# Fitting a minibinder to a Microscilla acetyltransferase

The starting design was a 93-residue minibinder set against a GNAT-family acetyltransferase from Microscilla. All the structures and changes in binding described here were computed, not measured.

Target sequence: MIKITNNLILHEIGISDNPTLLRLMHHVYPQAYQHLWKDQGTHYINTIYGLENFQQELQDPDSLYCFVVYDETIVGILRLLDNASLVDLPNEPATKLHRIYIDNNVRGKGIGKALIDWTTQRAAKQGHTIVWLEAMDTQEVAIGFYEKQGFSISGKGRLELDLLYPHLRGMYRMWKHAIKII

Starting binder: MRFGSRRGRYNFSKKWLLGFAADVLEFLDNIIAEFPGDERLRELRRRAEAIRQRLERSPGNDEEEIEEFWDAVDAIDAEVWAALAAAQARRRR

This is the structural model for those sequences.
């Protein structure tokens, strides 16, 4: 268990948490992303957060995968990948902010900023010089939030999944310094 | 890795820990339905239920006792993962 603030902790996800994880993601993910998908994201959520893929992800020694707990309520997830190189900056030791999903009902409480600040400090302690993420290129609110946290766009990619509407498959790669460069 | 660092002092409630125990039991019920003849999974379910019942009887106001219950449920979660992997391996060729 990792304390971020007095009200905000990270709880590492175990195998028995799979039903809760799946229900949580069926509640949280569609709030921002259902419009991207022909099926409102149902198949994607079941595939990514279903037991088979979850077992594989739990075996990854470079993965930190947590529930985000705010005021003793599970409100989202955070997943970090250590040693996950950014293709745009391949010589930089890097942490990937792979998943950050927070329930809308606790937005505006500084949770996202606190998680990114903590992630940045953790990356620096591990000797990583950058933190990076992928954002769907139509998610203007999320992109604006990341820019406010010091991220910059470094490149473009595509998520080529059949159930995504073809014009909504674009992604940005975004990154920030984990270590001050002065 | 799901086994983390040693737990420090936390303001976790008995309610939250009962929720964790309930999640373990729900998961075990799901995988027991998938592997109904597996005796290890059934034993783990009996142990998790016994811990939940003891926790329900606890007043929930002793941090050391709450940490002990937490460690007990977390240990079952680790054993559930190993037991599930073994059951899946026996089914595969």
């Amino acid at each position: 268990m990792i304390k971020i603030t007095n009200n905000l902790i990270l709880h590492e996800i175990g195998i028995s948490d799979n039903p809760t994880l799946l229900r949580l993601m069926h509640h949280v993910y569609p709030q921002a992303y259902q419009h991207l998908w022909k099926d409102q994201g149902t198949h994607y959520i079941n595939t990514i957060y279903g037991l088979e893929n979850f077992q594989q992800e739990l075996q990854d020694p470079d993965s930190l995968y947590c529930f985000v707990v705010y005021d003793e309520t599970i409100v989202g997830i955070l997943r970090l990948l250590d040693n996950a190189s950014l293709v745009d900056l391949p010589n930089e030791p890097a942490t990937k902010l792979h998943r950050i999903y927070i329930d809308n009902n606790v937005r505006g409480k500084g949770i996202g900023k606190a998680l990114i600040d903590w992630t940045t400090q953790r990356a620096a302690k591990q000797g990583h010089t950058i933190v990076w993420l992928e954002a769907m290129d139509t998610q203007e609110v999320a992109i604006g939030f990341y820019e406010k946290q010091g991220f910059s766009i470094s490149g473009k990619g595509r998520l080529e999944l059949d159930l995504l509407y073809p014009h909504l498959r674009g992604m940005y790669r975004m990154w920030k310094h984990a270590i001050k460069i002065i | 890795m799901r086994f983390g660092s040693r737990r420090g002092r936390y303001n976790f409630s008995k309610k939250w820990l009962l929720g964790f125990a309930a999640d373990v039991l729900e998961f075990l019920d799901n995988i027991i339905a998938e592997f109904p003849g597996d005796e290890r999974l059934r034993e783990l379910r009996r142990r998790a239920e016994a811990i939940r019942q003891r926790l329900e009887r606890s007043p929930g106001n002793d941090e050391e006792e709450i940490e002990e219950f937490w460690d007990a449920v977390d240990a079952i979660d680790a054993e559930v993962w190993a037991a599930l992997a073994a059951a899946q391996a026996r089914r595969r060729r």

The binder met the target with two helices and a loop. On its helix 1, W16 lay against target H11, V69 and E72, while F27 nestled among target I15, S16, N18, P19 and L51. Binder D23 hydrogen-bonded to target T20, and binder E26 formed a salt bridge with target R23.

On helix 3, binder D77 hydrogen-bonded to target S16, and binder W81 covered target I15, L58 and Q59. In the loop, binder Y10 and F12 rested on target M1. Each trial made replacements in the best binder design so far.

## Trial 1: Y10F/V80L

Variant Y10F/V80L had a predicted target affinity similar to that of the starting design. Without its hydroxyl, the loop's aromatic ring moved from target M1 to I9, and the longer leucine on helix 3 settled against target I15. But the binder shifted, losing the salt bridge between its E26 and target R23. Gains and losses may have cancelled, and the starting design stayed.

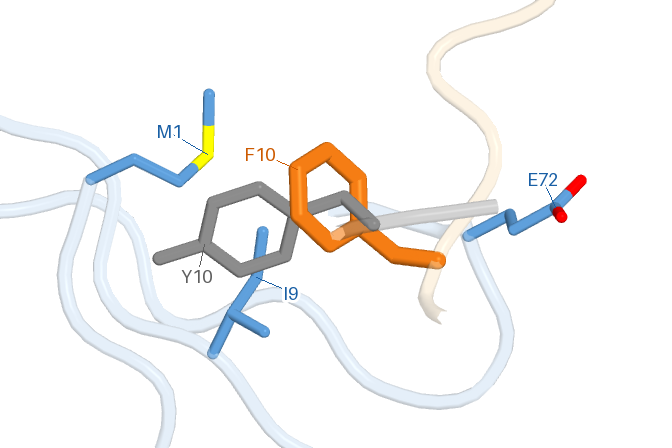
Y10F near target M1, I9 and E72, with the old side chain gray, the new one orange and target residues blue. In every panel, a dashed line is a polar contact in that particular model; the text counts only contacts that most of the models share.

## Trial 2: D23N/E26M

The predicted outcome of D23N/E26M for engagement of the target was a large loss. Both replacements removed a negative charge from helix 1, where D23 had bonded to target T20 and E26 had paired with target R23. No reliable binding arrangement emerged. Methionine cannot form a salt bridge, a plausible cause, though the two changes were not separated.

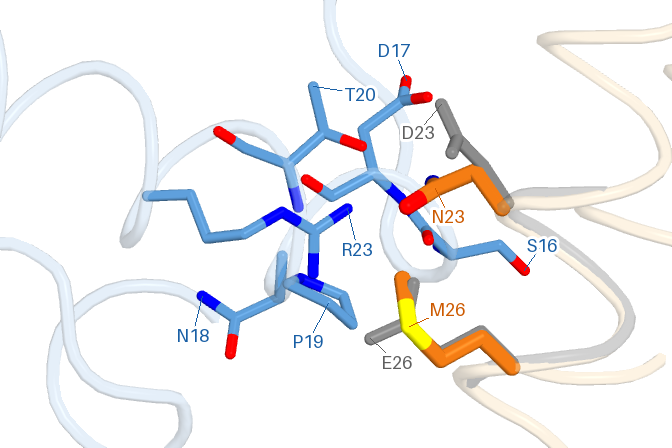
D23N/E26M beside target D17, P19, T20 and R23.

## Trial 3: F27L/L84R

With F27L/L84R, the binder was predicted to bind the target far less readily, and its placement became uncertain. Binder F27 and L84 had both leaned on target L51 from their respective helices. Shrinking the ring to leucine while bringing a charge to the same greasy patch could have spoiled it from both sides.

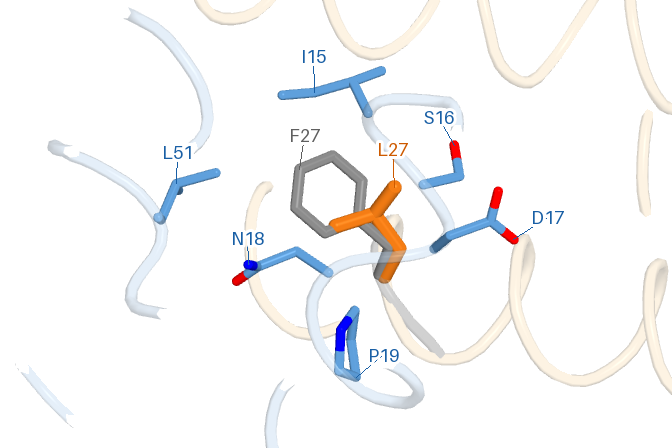
F27L among target I15, S16, N18, P19 and L51.

## Trial 4: S5V/V24L

For S5V/V24L, computed affinity was about level with the best design so far. The loop valine only grazed target I2, and L24 on helix 1 lay against target S16 as valine had. A shift brought binder F20 onto target H11, but the added hydrophobic bulk offered no clear benefit and was not kept.

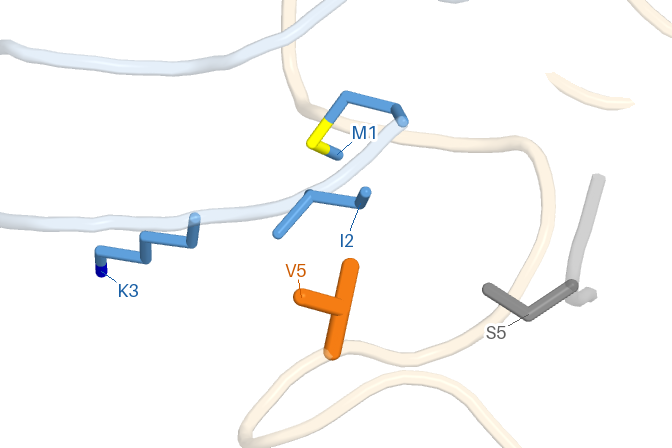
S5V near target M1, I2 and K3.

## Trial 5: R9Q/D23S

R9Q/D23S improved modelled engagement of the target. In the binder's loop, neither arginine nor glutamine at position 9 made a lasting contact. On helix 1, S23 preserved the hydrogen bond to target T20 while removing a negative charge close to target D17.

Relief of that repulsion is the likeliest explanation, although R9Q may have contributed. This pair was carried forward.

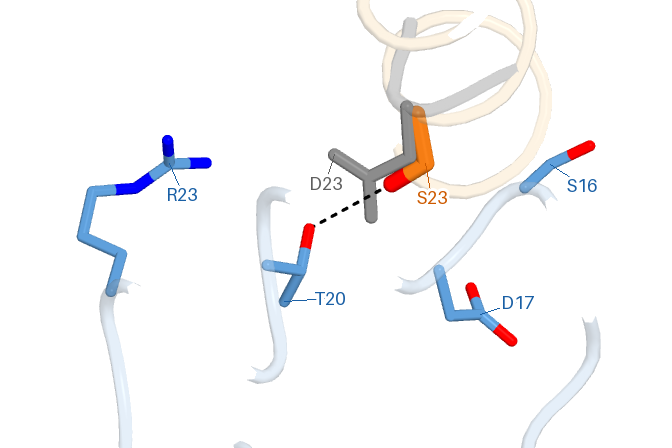
D23S with target S16, D17, T20 and R23.

## Trial 6: Y10H/D77E

Carrying Y10H/D77E, the binder was expected to bind much less readily. Binder Y10 had been lying across target M1, I2 and K3, whereas histidine found no steady partner. Binder D77 had bonded to both the side chain and backbone of target S16, but E77 paired with target K125 in a different docking arrangement. Glutamate keeps the charge, yet its extra carbon may not suit such closely spaced bonds.

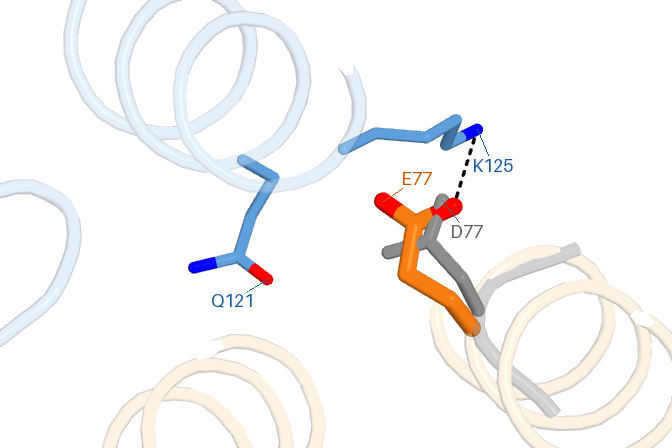
D77E with target Q121 and K125.

## Trial 7: E26R/N30F

Variant E26R/N30F had far lower predicted affinity than the best design so far, with no dependable placement. Arginine put a positive charge where binder E26 had attracted target R23. One helical turn along, a bulky ring replaced an asparagine that had only brushed target P19. Repulsion seems likely, and crowding may have added to it.

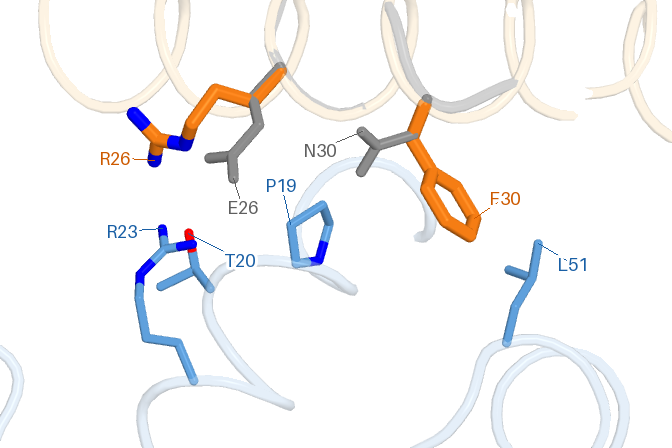
E26R/N30F near target P19, T20, R23 and L51.

## Trial 8: E26H

The computed outcome of E26H was a large loss of engagement. Glutamate had rested on target P19 while reaching the positive tip of target R23. Histidine is shorter and lacks the negative charge, and this variant had no convincing position on the target. As a lone replacement, it pointed directly to the importance of binder E26.

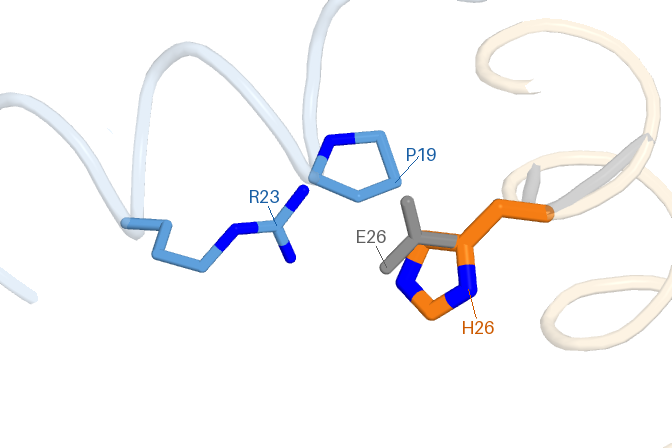
E26H beside target P19 and R23.

## Trial 9: M1F/G8I

With M1F/G8I, the binder was predicted to bind far less readily, and it could not be placed with confidence. Its M1 had only skimmed target Q59, D60 and P61, and its G8 had no steady partner. These contacts do not explain the result, though the loop may depend on glycine's backbone freedom.

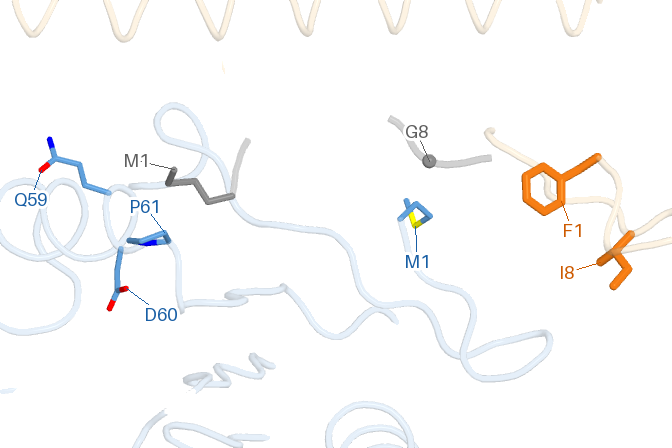
M1F/G8I with target M1, Q59, D60 and P61.

## Trial 10: G8W/S23R

For G8W/S23R, modelled affinity was lower than for the best design so far. The binder docked differently, with its new tryptophan spread over target M1, I9, H11, V69, E72 and I74. Its new arginine hydrogen-bonded to target H26 and T42, replacing serine's bond to target T20. Both large side chains found partners, but apparently not enough to repay leaving the earlier arrangement.

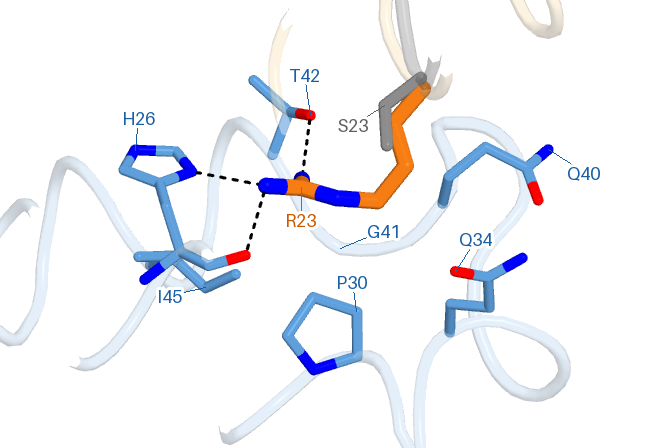
S23R among target H26, P30, Q34, Q40 and T42.

## Trial 11: W16L

The predicted effect of W16L on target engagement was an improvement. Tryptophan on helix 1 had covered target H11, V69 and I74, while leucine touched only I74. The binder shifted, and although its L84 left target L51, its F20 settled against target H11, D17 and F67.

The smaller side chain probably made room for the ring one turn away. W16L joined the best design so far.

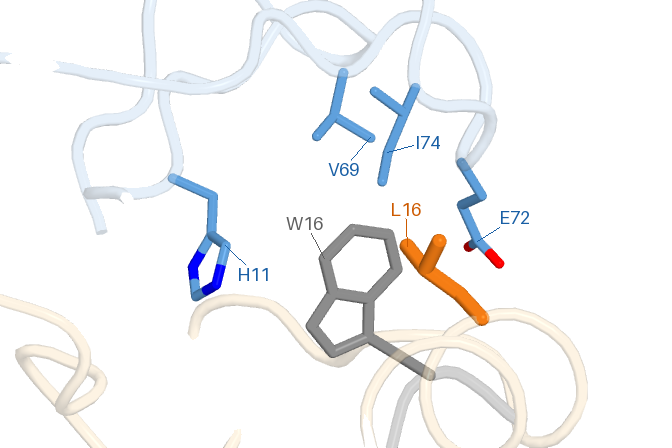
W16L beside target H11, V69, E72 and I74.

## Trial 12: F27R/L84M

Given F27R/L84M, the binder was expected to bind much less readily. It docked elsewhere, with R27 forming a salt bridge to target D88 and M84 lacking a steady partner. Since binder L84 had been making only light contact, the stronger suspect was the loss of F27, whose largely nonpolar seat between target I15, P19 and L51 would suit a charge poorly.

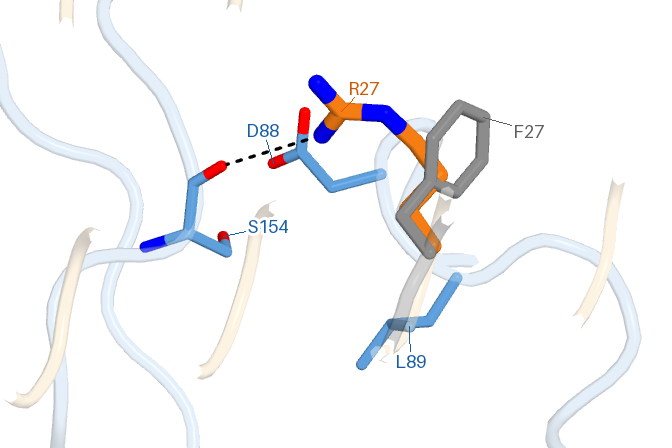
F27R with target D88, L89 and S154.

## Trial 13: F12V/D77H

Variant F12V/D77H had far lower computed affinity and no reliable placement. Valine shortened a loop side chain that had rested on target M1. Histidine removed the charge that binder D77 held near target D17, but also the carboxylate that bonded to target S16 and the backbone of target I15. Those bonds may outweigh the repulsion, though F12V could share responsibility.

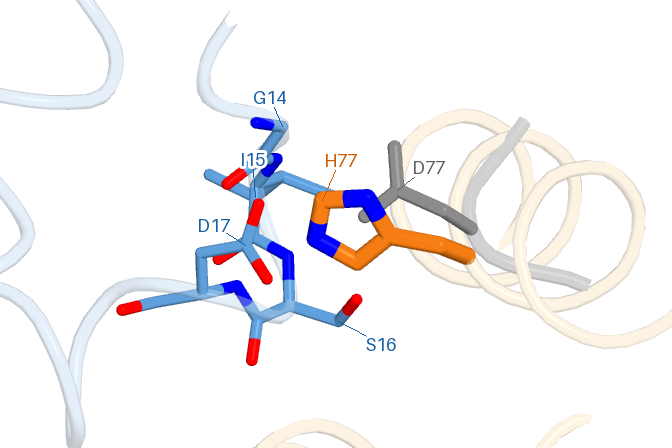
D77H near target G14, I15, S16 and D17.

## Trial 14: R2D/F12W

The modelled outcome of R2D/F12W was a large loss of engagement, leaving the binder's position uncertain. Binder R2 had no lasting target contact, and binder F12 had touched only target M1. Tryptophan may have been too bulky, or the charge reversal may have disturbed the loop, but the contacts do not settle it.

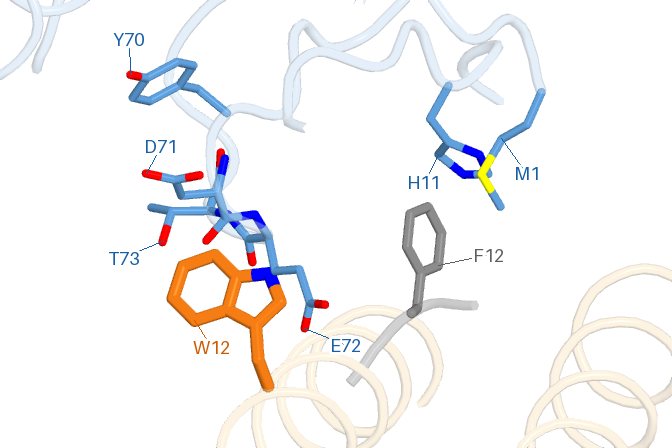
F12W near target M1, H11, Y70, D71, E72 and T73.

## Trial 15: F20Y/L84D

With F20Y/L84D, the binder was predicted to bind far less readily, and no trustworthy arrangement appeared. Tyrosine added a hydroxyl to a ring fitted against target H11, D17, F67 and I74. Aspartate put a charge on helix 3 near target I15. Either could have forced a polar group away from water without supplying a partner.

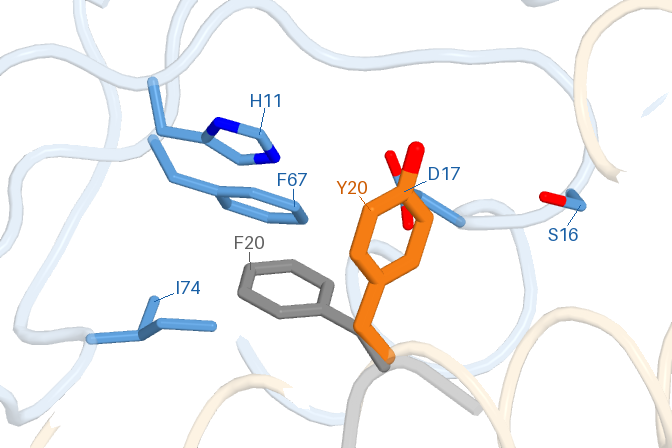
F20Y among target H11, S16, D17, F67 and I74.

## Trial 16: E26L

For E26L, expected affinity was far below that of the best design so far. Leucine might have matched glutamate's contact with target P19, but it could not pair with target R23. The binder moved, placing L26 against target L89 and W175. Together with E26H, this suggested that the salt bridge helps hold the binder at its site.

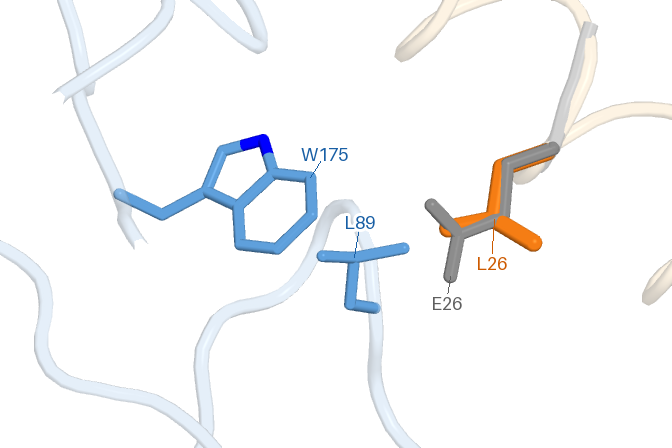
E26L with target L89 and W175.

## Trial 17: L16I/F27P

L16I/F27P brought a large loss in predicted engagement, with no credible placement. Isoleucine added branching near the backbone where binder L16 had touched target I74. Proline removed the ring seated among target I15, P19 and L51, and it also lacks the backbone hydrogen that a helix needs. It was probably the more disruptive replacement.

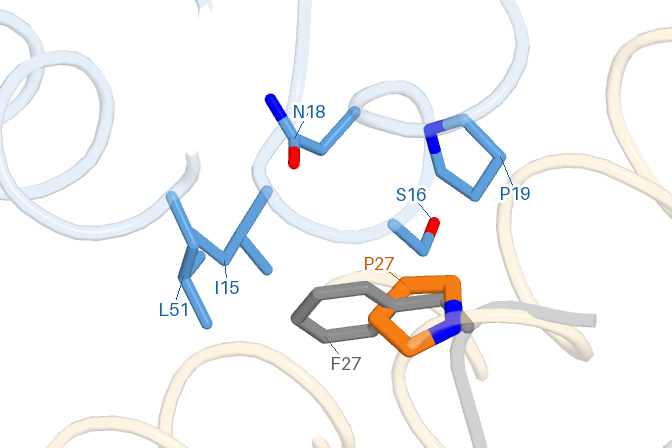
F27P among target I15, S16, N18, P19 and L51.

## Trial 18: V24Q/W81F

Carrying V24Q/W81F, the binder was predicted to bind the target more readily. Glutamine on helix 1 kept valine's contact with target S16 and added a hydrogen bond to it. On helix 3, phenylalanine gave up target Q55 but still covered target I15, L58 and Q59.

Binder V80 now met target I15, and binder L84 regained target L51. Binder L16 left target I74, and binder D77 no longer sat close to target D17. The new bond and a closer fit of helix 3 may both have helped, and the pair was kept.

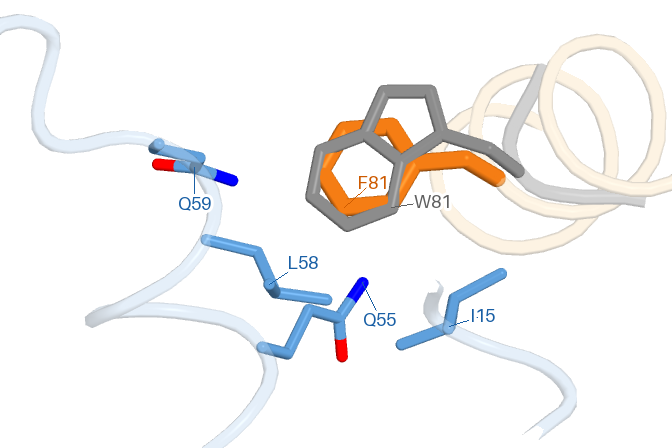
W81F against target I15, Q55, L58 and Q59.

## What the target wants

The best design overall carried R9Q/W16L/D23S/V24Q/W81F. Its interface was modelled with confidence, and its predicted binding was far better than at the start.

Final binder: MRFGSRRGQYNFSKKLLLGFAASQLEFLDNIIAEFPGDERLRELRRRAEAIRQRLERSPGNDEEEIEEFWDAVDAIDAEVFAALAAAQARRRR

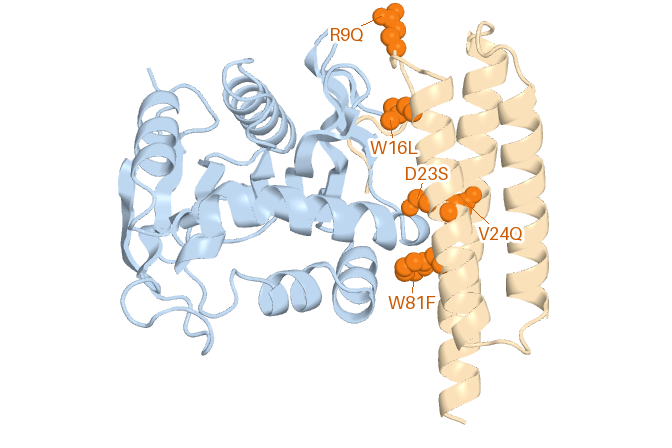
The final complex, with the target pale blue, the binder pale orange and side chains that differ from the start as orange spheres.

The predictions favor a negative charge at binder position 26, facing target R23. This was the clearest requirement, since both lone replacements of that glutamate fared badly. Around target S16 and T20, they favor hydrogen bonds from a short aspartate at binder position 77, a small neutral serine at 23 and a glutamine at 24, although the evidence for each came from paired replacements.

The nonpolar contact rests on three binder phenylalanines: F20 against target H11, F67 and I74, F27 between target I15, P19 and L51, and F81 over target I15 and L58. Binder V80 and L84 support them, while binder Y10 and W70 cover target M1. At binder position 16, leucine is preferred to tryptophan, apparently because it leaves room for F20.

The predictions argue against losing the salt bridge, giving up the ring at binder position 27, putting charges into the nonpolar patches or adding bulk at loop position 8. They favor side chains sized to let both helices settle, with polar groups placed where the target can answer them.